# Side-chain replacements at a nanobody interface with a bacterial nucleotidyl transferase domain

A lone phenylalanine sat in a loop beside the helices that formed most of the binding site examined here. The target was a bacterial polymerase nucleotidyl transferase domain-containing protein, and the binder was a nanobody. All structures and binding outcomes were computed, and none was measured.

Target sequence: MNREKLVSTIKEILQSAGVKKAYLFGSFARDEKKYHDIDIAIKPPKEFSLLDLAHLENVLEGKTKKKIDLGTIDSIHPLVKQYARKDFVALL

Starting nanobody sequence: QVQLQESGGGLVQAGGSLRLSCAASGSISSGYFMTWYRQAPGKQREWVATMTSSGSTTYASSVEGRFTLSRDNAKNTVYLQMNSLKPEDTAVYYCNLLEGDDSYWGQGTQVTVSS

Residues were numbered sequentially along each chain, without an antibody numbering scheme. Initially, binder F33 lay against that phenylalanine, target F48, and against target A17, H55 and L56. Binder T35, Y37 and W47 hydrogen-bonded to target Q15 or S16, CDR2 reached from target A17 to D52, and CDR3 met target V59, G62 and K63. Each variant was made from, and compared with, the best design so far, termed the baseline.

## 1. Position 50

Introducing T to H at position 50 gave much looser predicted binding. This CDR2 threonine had rested on target A17 and G18, whereas the variant could not be placed reliably. Such small target residues let a partner approach closely, so an imidazole ring may have been a poor substitute for the compact, hydroxyl-bearing side chain.

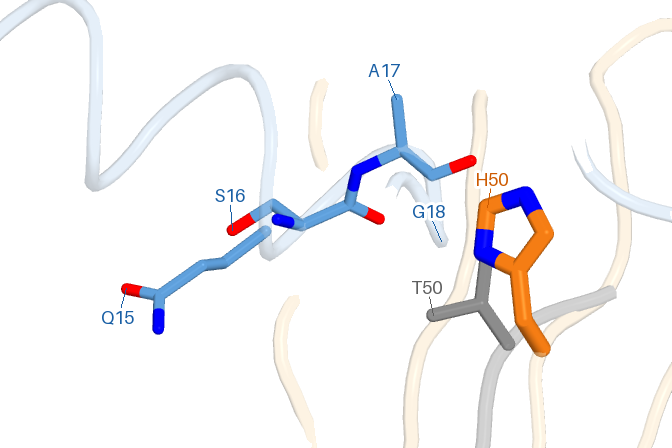
T to H at position 50 near target Q15 to G18, with the old side chain gray, the new one orange and target residues blue. The close-ups each come from a single predicted structure, whose polar contacts are dashed; the discussion ignores those that don't recur across predictions.

## 2. Position 96

Relative to the baseline, N to D at position 96 made the predicted interaction far weaker. The CDR3 asparagine had only grazed target S16, and the variant's placement was uncertain. Aspartate has a similar shape but is charged and cannot donate a side-chain hydrogen bond, which suggested that the neutral amide mattered.

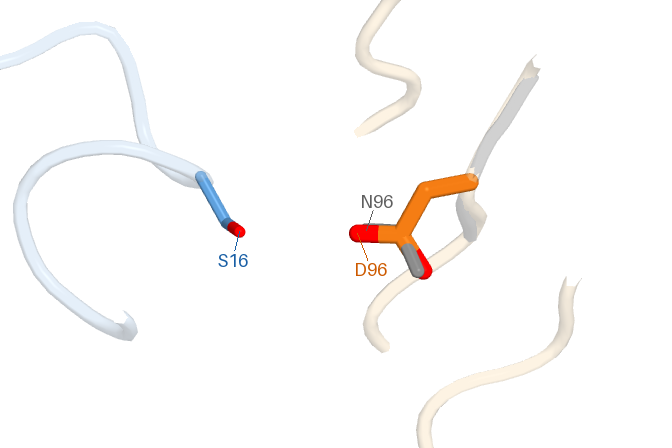
N to D at position 96 near target S16, with the variant laid onto the earlier pose.

## 3. Positions 54 and 56

For this binder, S to I at position 54 with S to P at position 56 was predicted to be about binding-neutral. The CDR2 serines had hydrogen-bonded to target D52 and the target K46 backbone, respectively. Isoleucine instead lay against target L51, D52 and H55, and proline against target E47, F48 and D52, while binder D101 lost its backbone bond to target K63. Added packing may have offset the missing bonds. The baseline stood.

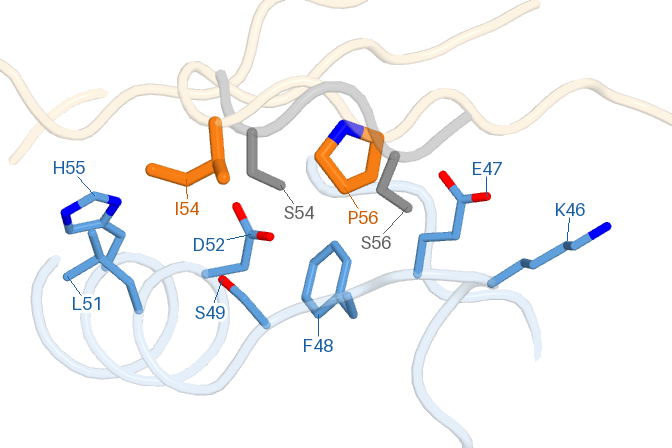
S to I at position 54 and S to P at position 56 near target K46, E47, F48, L51, D52 and H55.

## 4. Position 58

After T to W at position 58, the binder was expected to bind much more loosely. The CDR2 threonine had touched target G18 and K20, and no dependable arrangement emerged with tryptophan. A large, nonpolar ring was probably ill-suited to a spot occupied by a small, neutral polar residue.

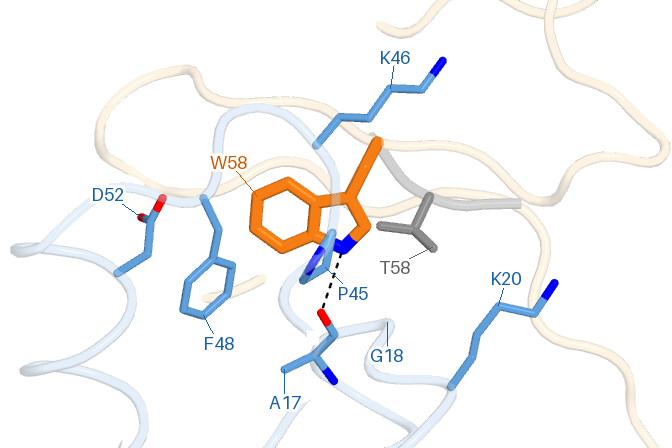
T to W at position 58 near target G18, K20, P45 and F48.

## 5. Positions 56 and 98

Introducing S to G at position 56 and L to I at position 98 left predicted binding steady. Glycine gave up the serine's contacts with target K46 and F48, although binder T57 gained a backbone hydrogen bond to target E47. In CDR3, isoleucine kept leucine's contact with target V59 and added S16, consistent with a branched aliphatic residue suiting this surface. Neither replacement was retained.

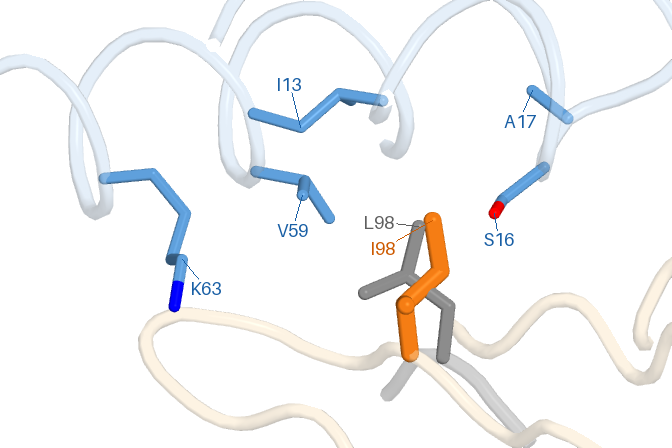
L to I at position 98 near target I13, S16, A17 and V59.

## 6. Position 99

Relative to the baseline, E to Y at position 99 made the predicted interaction stronger. Neither residue at this CDR3 position touched the target consistently, so the effect was presumably indirect. Binder Y37 gained a hydrogen bond to the target S16 backbone, binder N96 also bonded to S16, and binder L98 settled against it, while binder S56 and T58 shed some packing. This variant became the baseline.

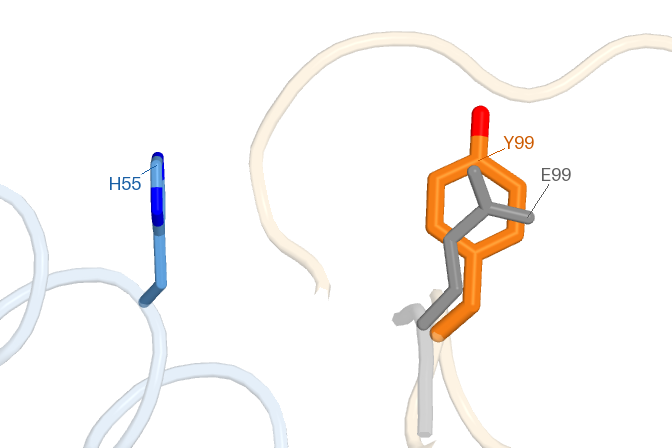
E to Y at position 99 near target H55.

## 7. Positions 52 and 58

For this binder, T to S at position 52 with T to E at position 58 was predicted to hinder binding severely. Binder T52 had touched target F48 and hydrogen-bonded to target D52, and binder T58 now rested on target P45. The variant had no trustworthy placement. Glutamate, like tryptophan, may have been too long for position 58, but the pair did not isolate its effect.

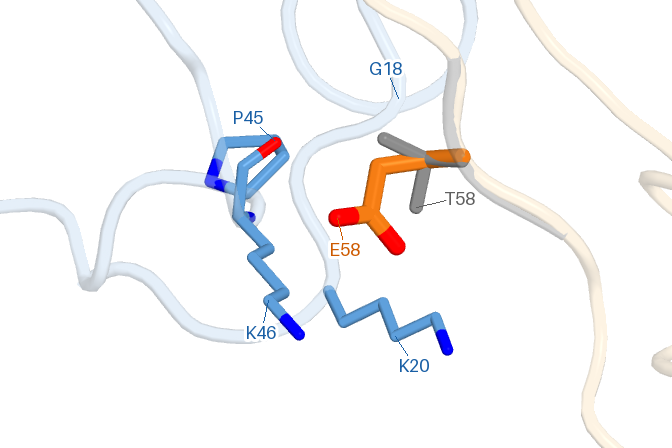
T to E at position 58 near target G18, K20, P45 and K46, with the variant laid onto the earlier pose.

## 8. Positions 31 and 52

After G to S at position 31 and T to S at position 52, the binder was expected to bind more tightly. In CDR1, S31 merely brushed target H55, as glycine had. Binder S52 lost threonine's packing but kept the hydrogen bond to target D52, which binder F33 and the binder S53 backbone now also reached. Binder R45 gained a salt bridge to target E12. Both replacements were carried forward, with neither separately credited, and the tolerance of serine here pointed toward glutamate as the previous variant's problem.

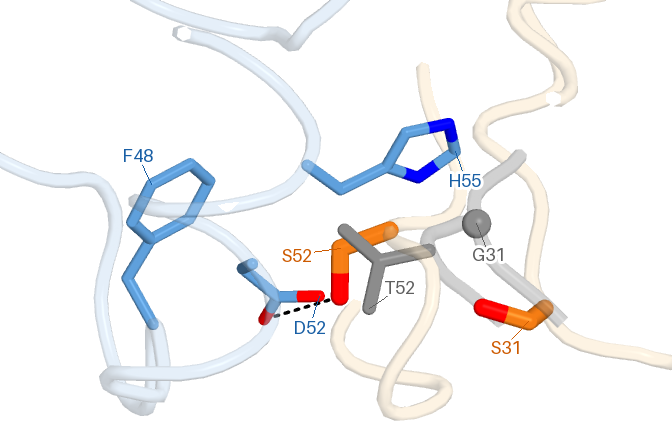
G to S at position 31 and T to S at position 52 near target F48, D52 and H55.

## 9. Position 96

Introducing N to P at position 96 gave far looser predicted binding. Asparagine had hydrogen-bonded to target S16, whereas proline made no lasting contact and the nanobody adopted a different pose. Like aspartate, proline lacks a side-chain donor, and it may also have distorted the strand entering CDR3.

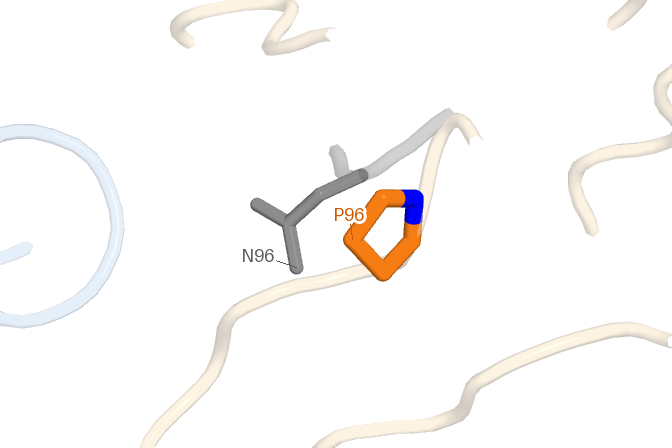
N to P at position 96, with the old binder laid onto the new pose and no target residue close enough to be drawn.

## 10. Positions 31 and 52

Relative to the baseline, S to M at position 31 with S to D at position 52 made the predicted interaction much weaker. Binder S31 had skimmed target H55, and binder S52 had hydrogen-bonded to target D52. The variant's position could not be established. Facing one carboxylate with another plausibly caused repulsion, although methionine may also have contributed.

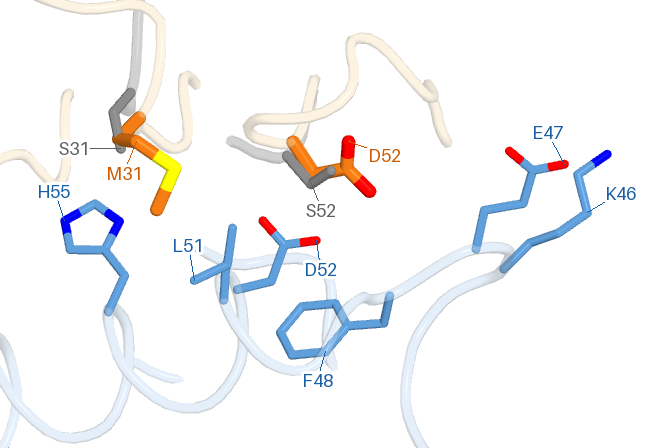
S to M at position 31 and S to D at position 52 near target F48, L51, D52 and H55.

## 11. Positions 102 and 103

For this binder, D to T at position 102 with S to T at position 103 was predicted to have little effect on binding. The CDR3 aspartate's salt bridge to target K63 gave way to glancing contact with target V59 and K63, while position 103 still lay against the lysine. Binder W47 gained a hydrogen bond to the target Q15 backbone. The salt bridge therefore appeared dispensable in this pairing, and the baseline was unchanged.

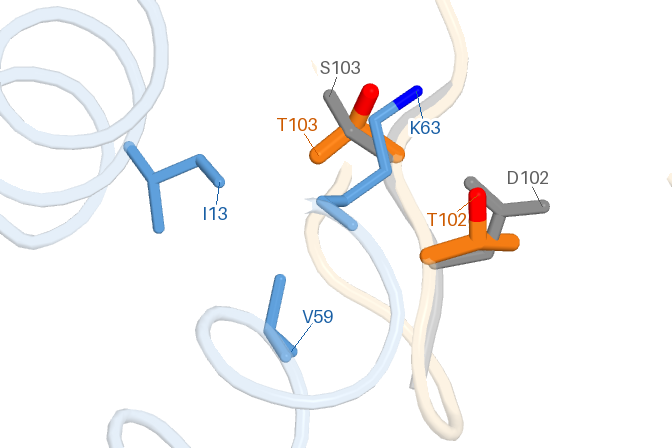
D to T at position 102 and S to T at position 103 near target I13, V59 and K63.

## 12. Position 50

After T to V at position 50, the binder was expected to bind far more loosely. Threonine still lay on target A17 and G18, but the valine variant yielded no reliable complex. Valine nearly matches threonine in shape, so bulk alone could not explain this position. Both valine and histidine removed the hydroxyl, which may have suited the nearby target backbone.

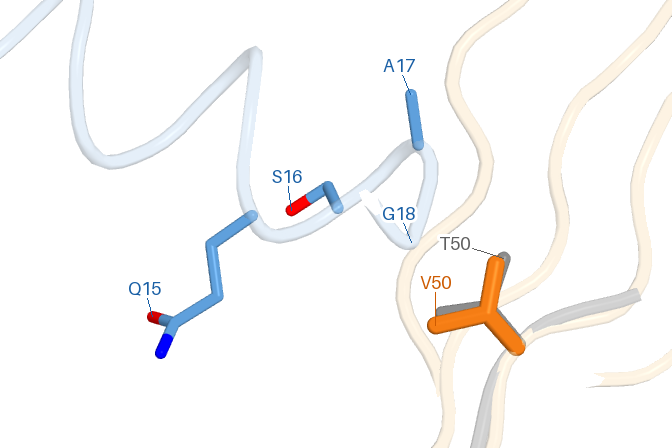
T to V at position 50 near target Q15 to G18, with the variant laid onto the earlier pose.

## 13. Position 101

Introducing D to H at position 101 left predicted binding essentially unchanged. Both CDR3 residues lay against target N58 and G62. Histidine added a hydrogen bond to the target N58 backbone, but binder G100 lost its own bond to N58, so the changes may have cancelled. Aspartate was kept.

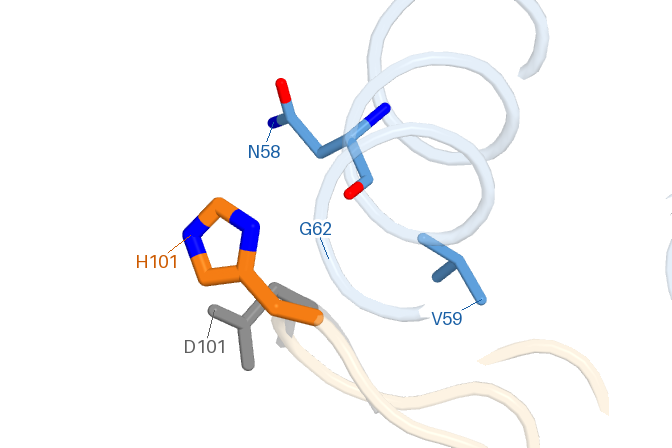
D to H at position 101 near target N58, V59 and G62.

## 14. Position 98

Relative to the baseline, L to M at position 98 made the predicted interaction markedly weaker. Both residues touched target I13, S16, A17 and V59, so their own contacts did not explain the result. Despite some gains elsewhere, binder T35 lost packing on target S16, and binder Y37 lost packing on target Q15 and its bond to the S16 backbone. The longer, unbranched methionine may have unsettled these neighbours.

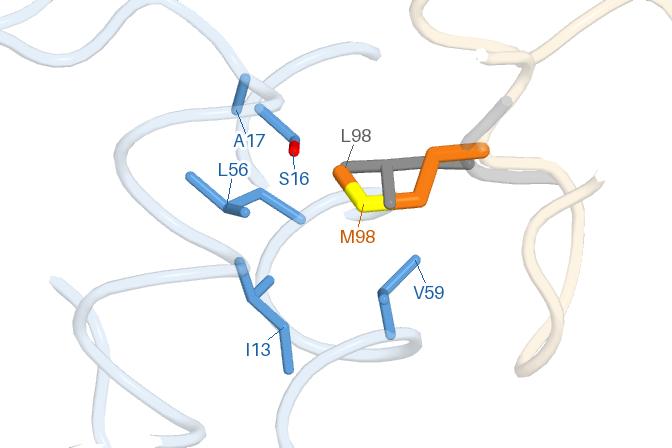
L to M at position 98 near target I13, S16, A17, L56 and V59.

## 15. Positions 33 and 101

For this binder, F to S at position 33 with D to T at position 101 was predicted to hinder binding greatly. The CDR1 phenylalanine had spanned target A17, F48, D52 and H55, and the aspartate had touched target N58 and G62. No credible placement remained. Loss of the ring was the likelier cause, since position 101 had tolerated histidine, but neither replacement was tested alone.

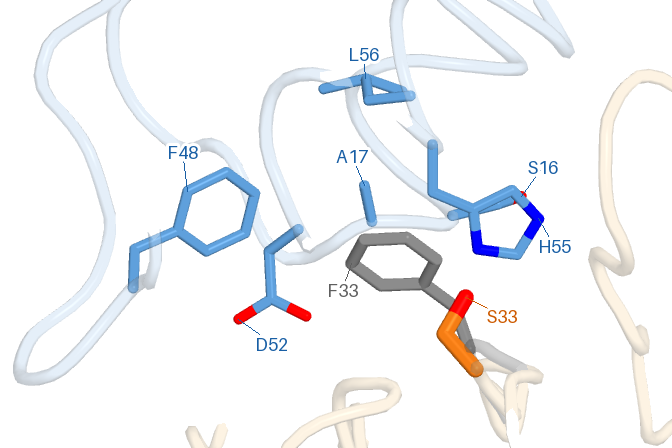
F to S at position 33 near target A17, F48, D52 and H55, with the variant laid onto the earlier pose.

## 16. Positions 30 and 56

After S to G at position 30 and S to A at position 56, the binder was expected to bind more tightly. Position 30, in CDR1, stayed without a persistent target contact. Alanine kept serine's packing on target E47 but lacked its bond to the K46 backbone. Binder S31 now rested on target H55, while binder S52 and S53 lost their hydrogen bonds to the target. These contacts did not readily explain the gain. The pair entered the baseline together.

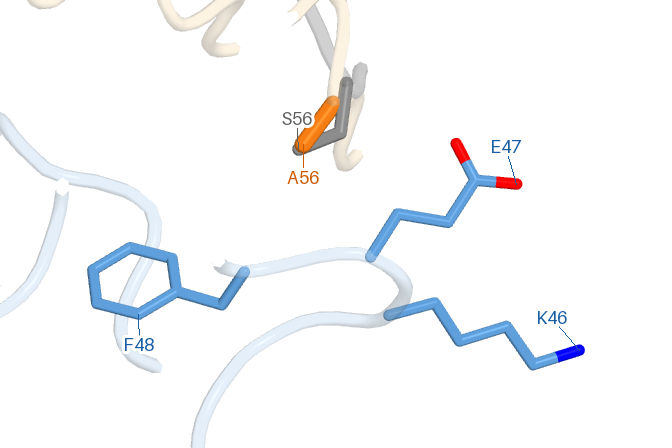
S to A at position 56 near target K46, E47 and F48.

## 17. Positions 53 and 98

Introducing S to G at position 53 and L to P at position 98 gave much looser predicted binding. Position 53 only skirted target D52 in either form. Leucine had packed against target S16, A17 and V59, whereas proline scarcely reached S16 and V59. Hydrogen bonds appeared elsewhere, but binder Y37 lost its bond to the target S16 backbone and binder R45 its salt bridge to target E12. Proline probably filled the space poorly, although glycine's share was unresolved.

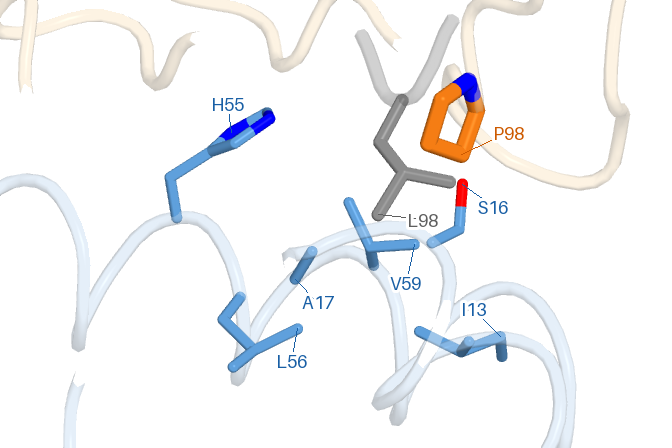
L to P at position 98 near target S16, A17 and V59.

## The resulting design and the preferences of the site

Variant 16 was the best overall, with a confidently modelled interface and far better predicted binding than the start. It carried S to G at position 30, G to S at position 31, T to S at position 52, S to A at position 56 and E to Y at position 99.

Final nanobody sequence: QVQLQESGGGLVQAGGSLRLSCAASGSISGSYFMTWYRQAPGKQREWVATMSSSGATTYASSVEGRFTLSRDNAKNTVYLQMNSLKPEDTAVYYCNLLYGDDSYWGQGTQVTVSS

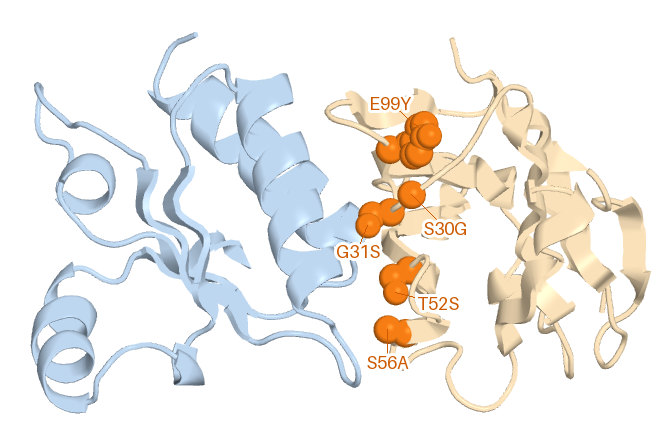
The final complex, with the target pale blue, the binder pale orange and side chains differing from the start as orange spheres.

The predictions favored close complementarity around target Q15 to G18. Binder T35, Y37, W47 and N96 supplied hydrogen bonds there, with a neutral amide preferred at position 96, threonine at position 50 and a branched aliphatic residue at position 98, reaching target V59. The aromatic F33 covered target A17, F48, D52 and H55, although its importance was inferred from a paired replacement.

Around this core, the predictions favored small neutral residues at binder positions 52, 56 and 58, and tyrosine over glutamate at position 99. Salt bridges from binder R45 to target E12 and binder D102 to target K63 flanked the interface, but positions 54, 56 and 101 to 103 accepted other side chains. The changes to avoid were histidine or valine at position 50, aspartate or proline at 96, tryptophan at 58 and methionine at 98. On the weaker evidence of paired replacements, the predictions also disfavored acidic residues at 52 and 58, proline at 98 and removal of the ring at 33.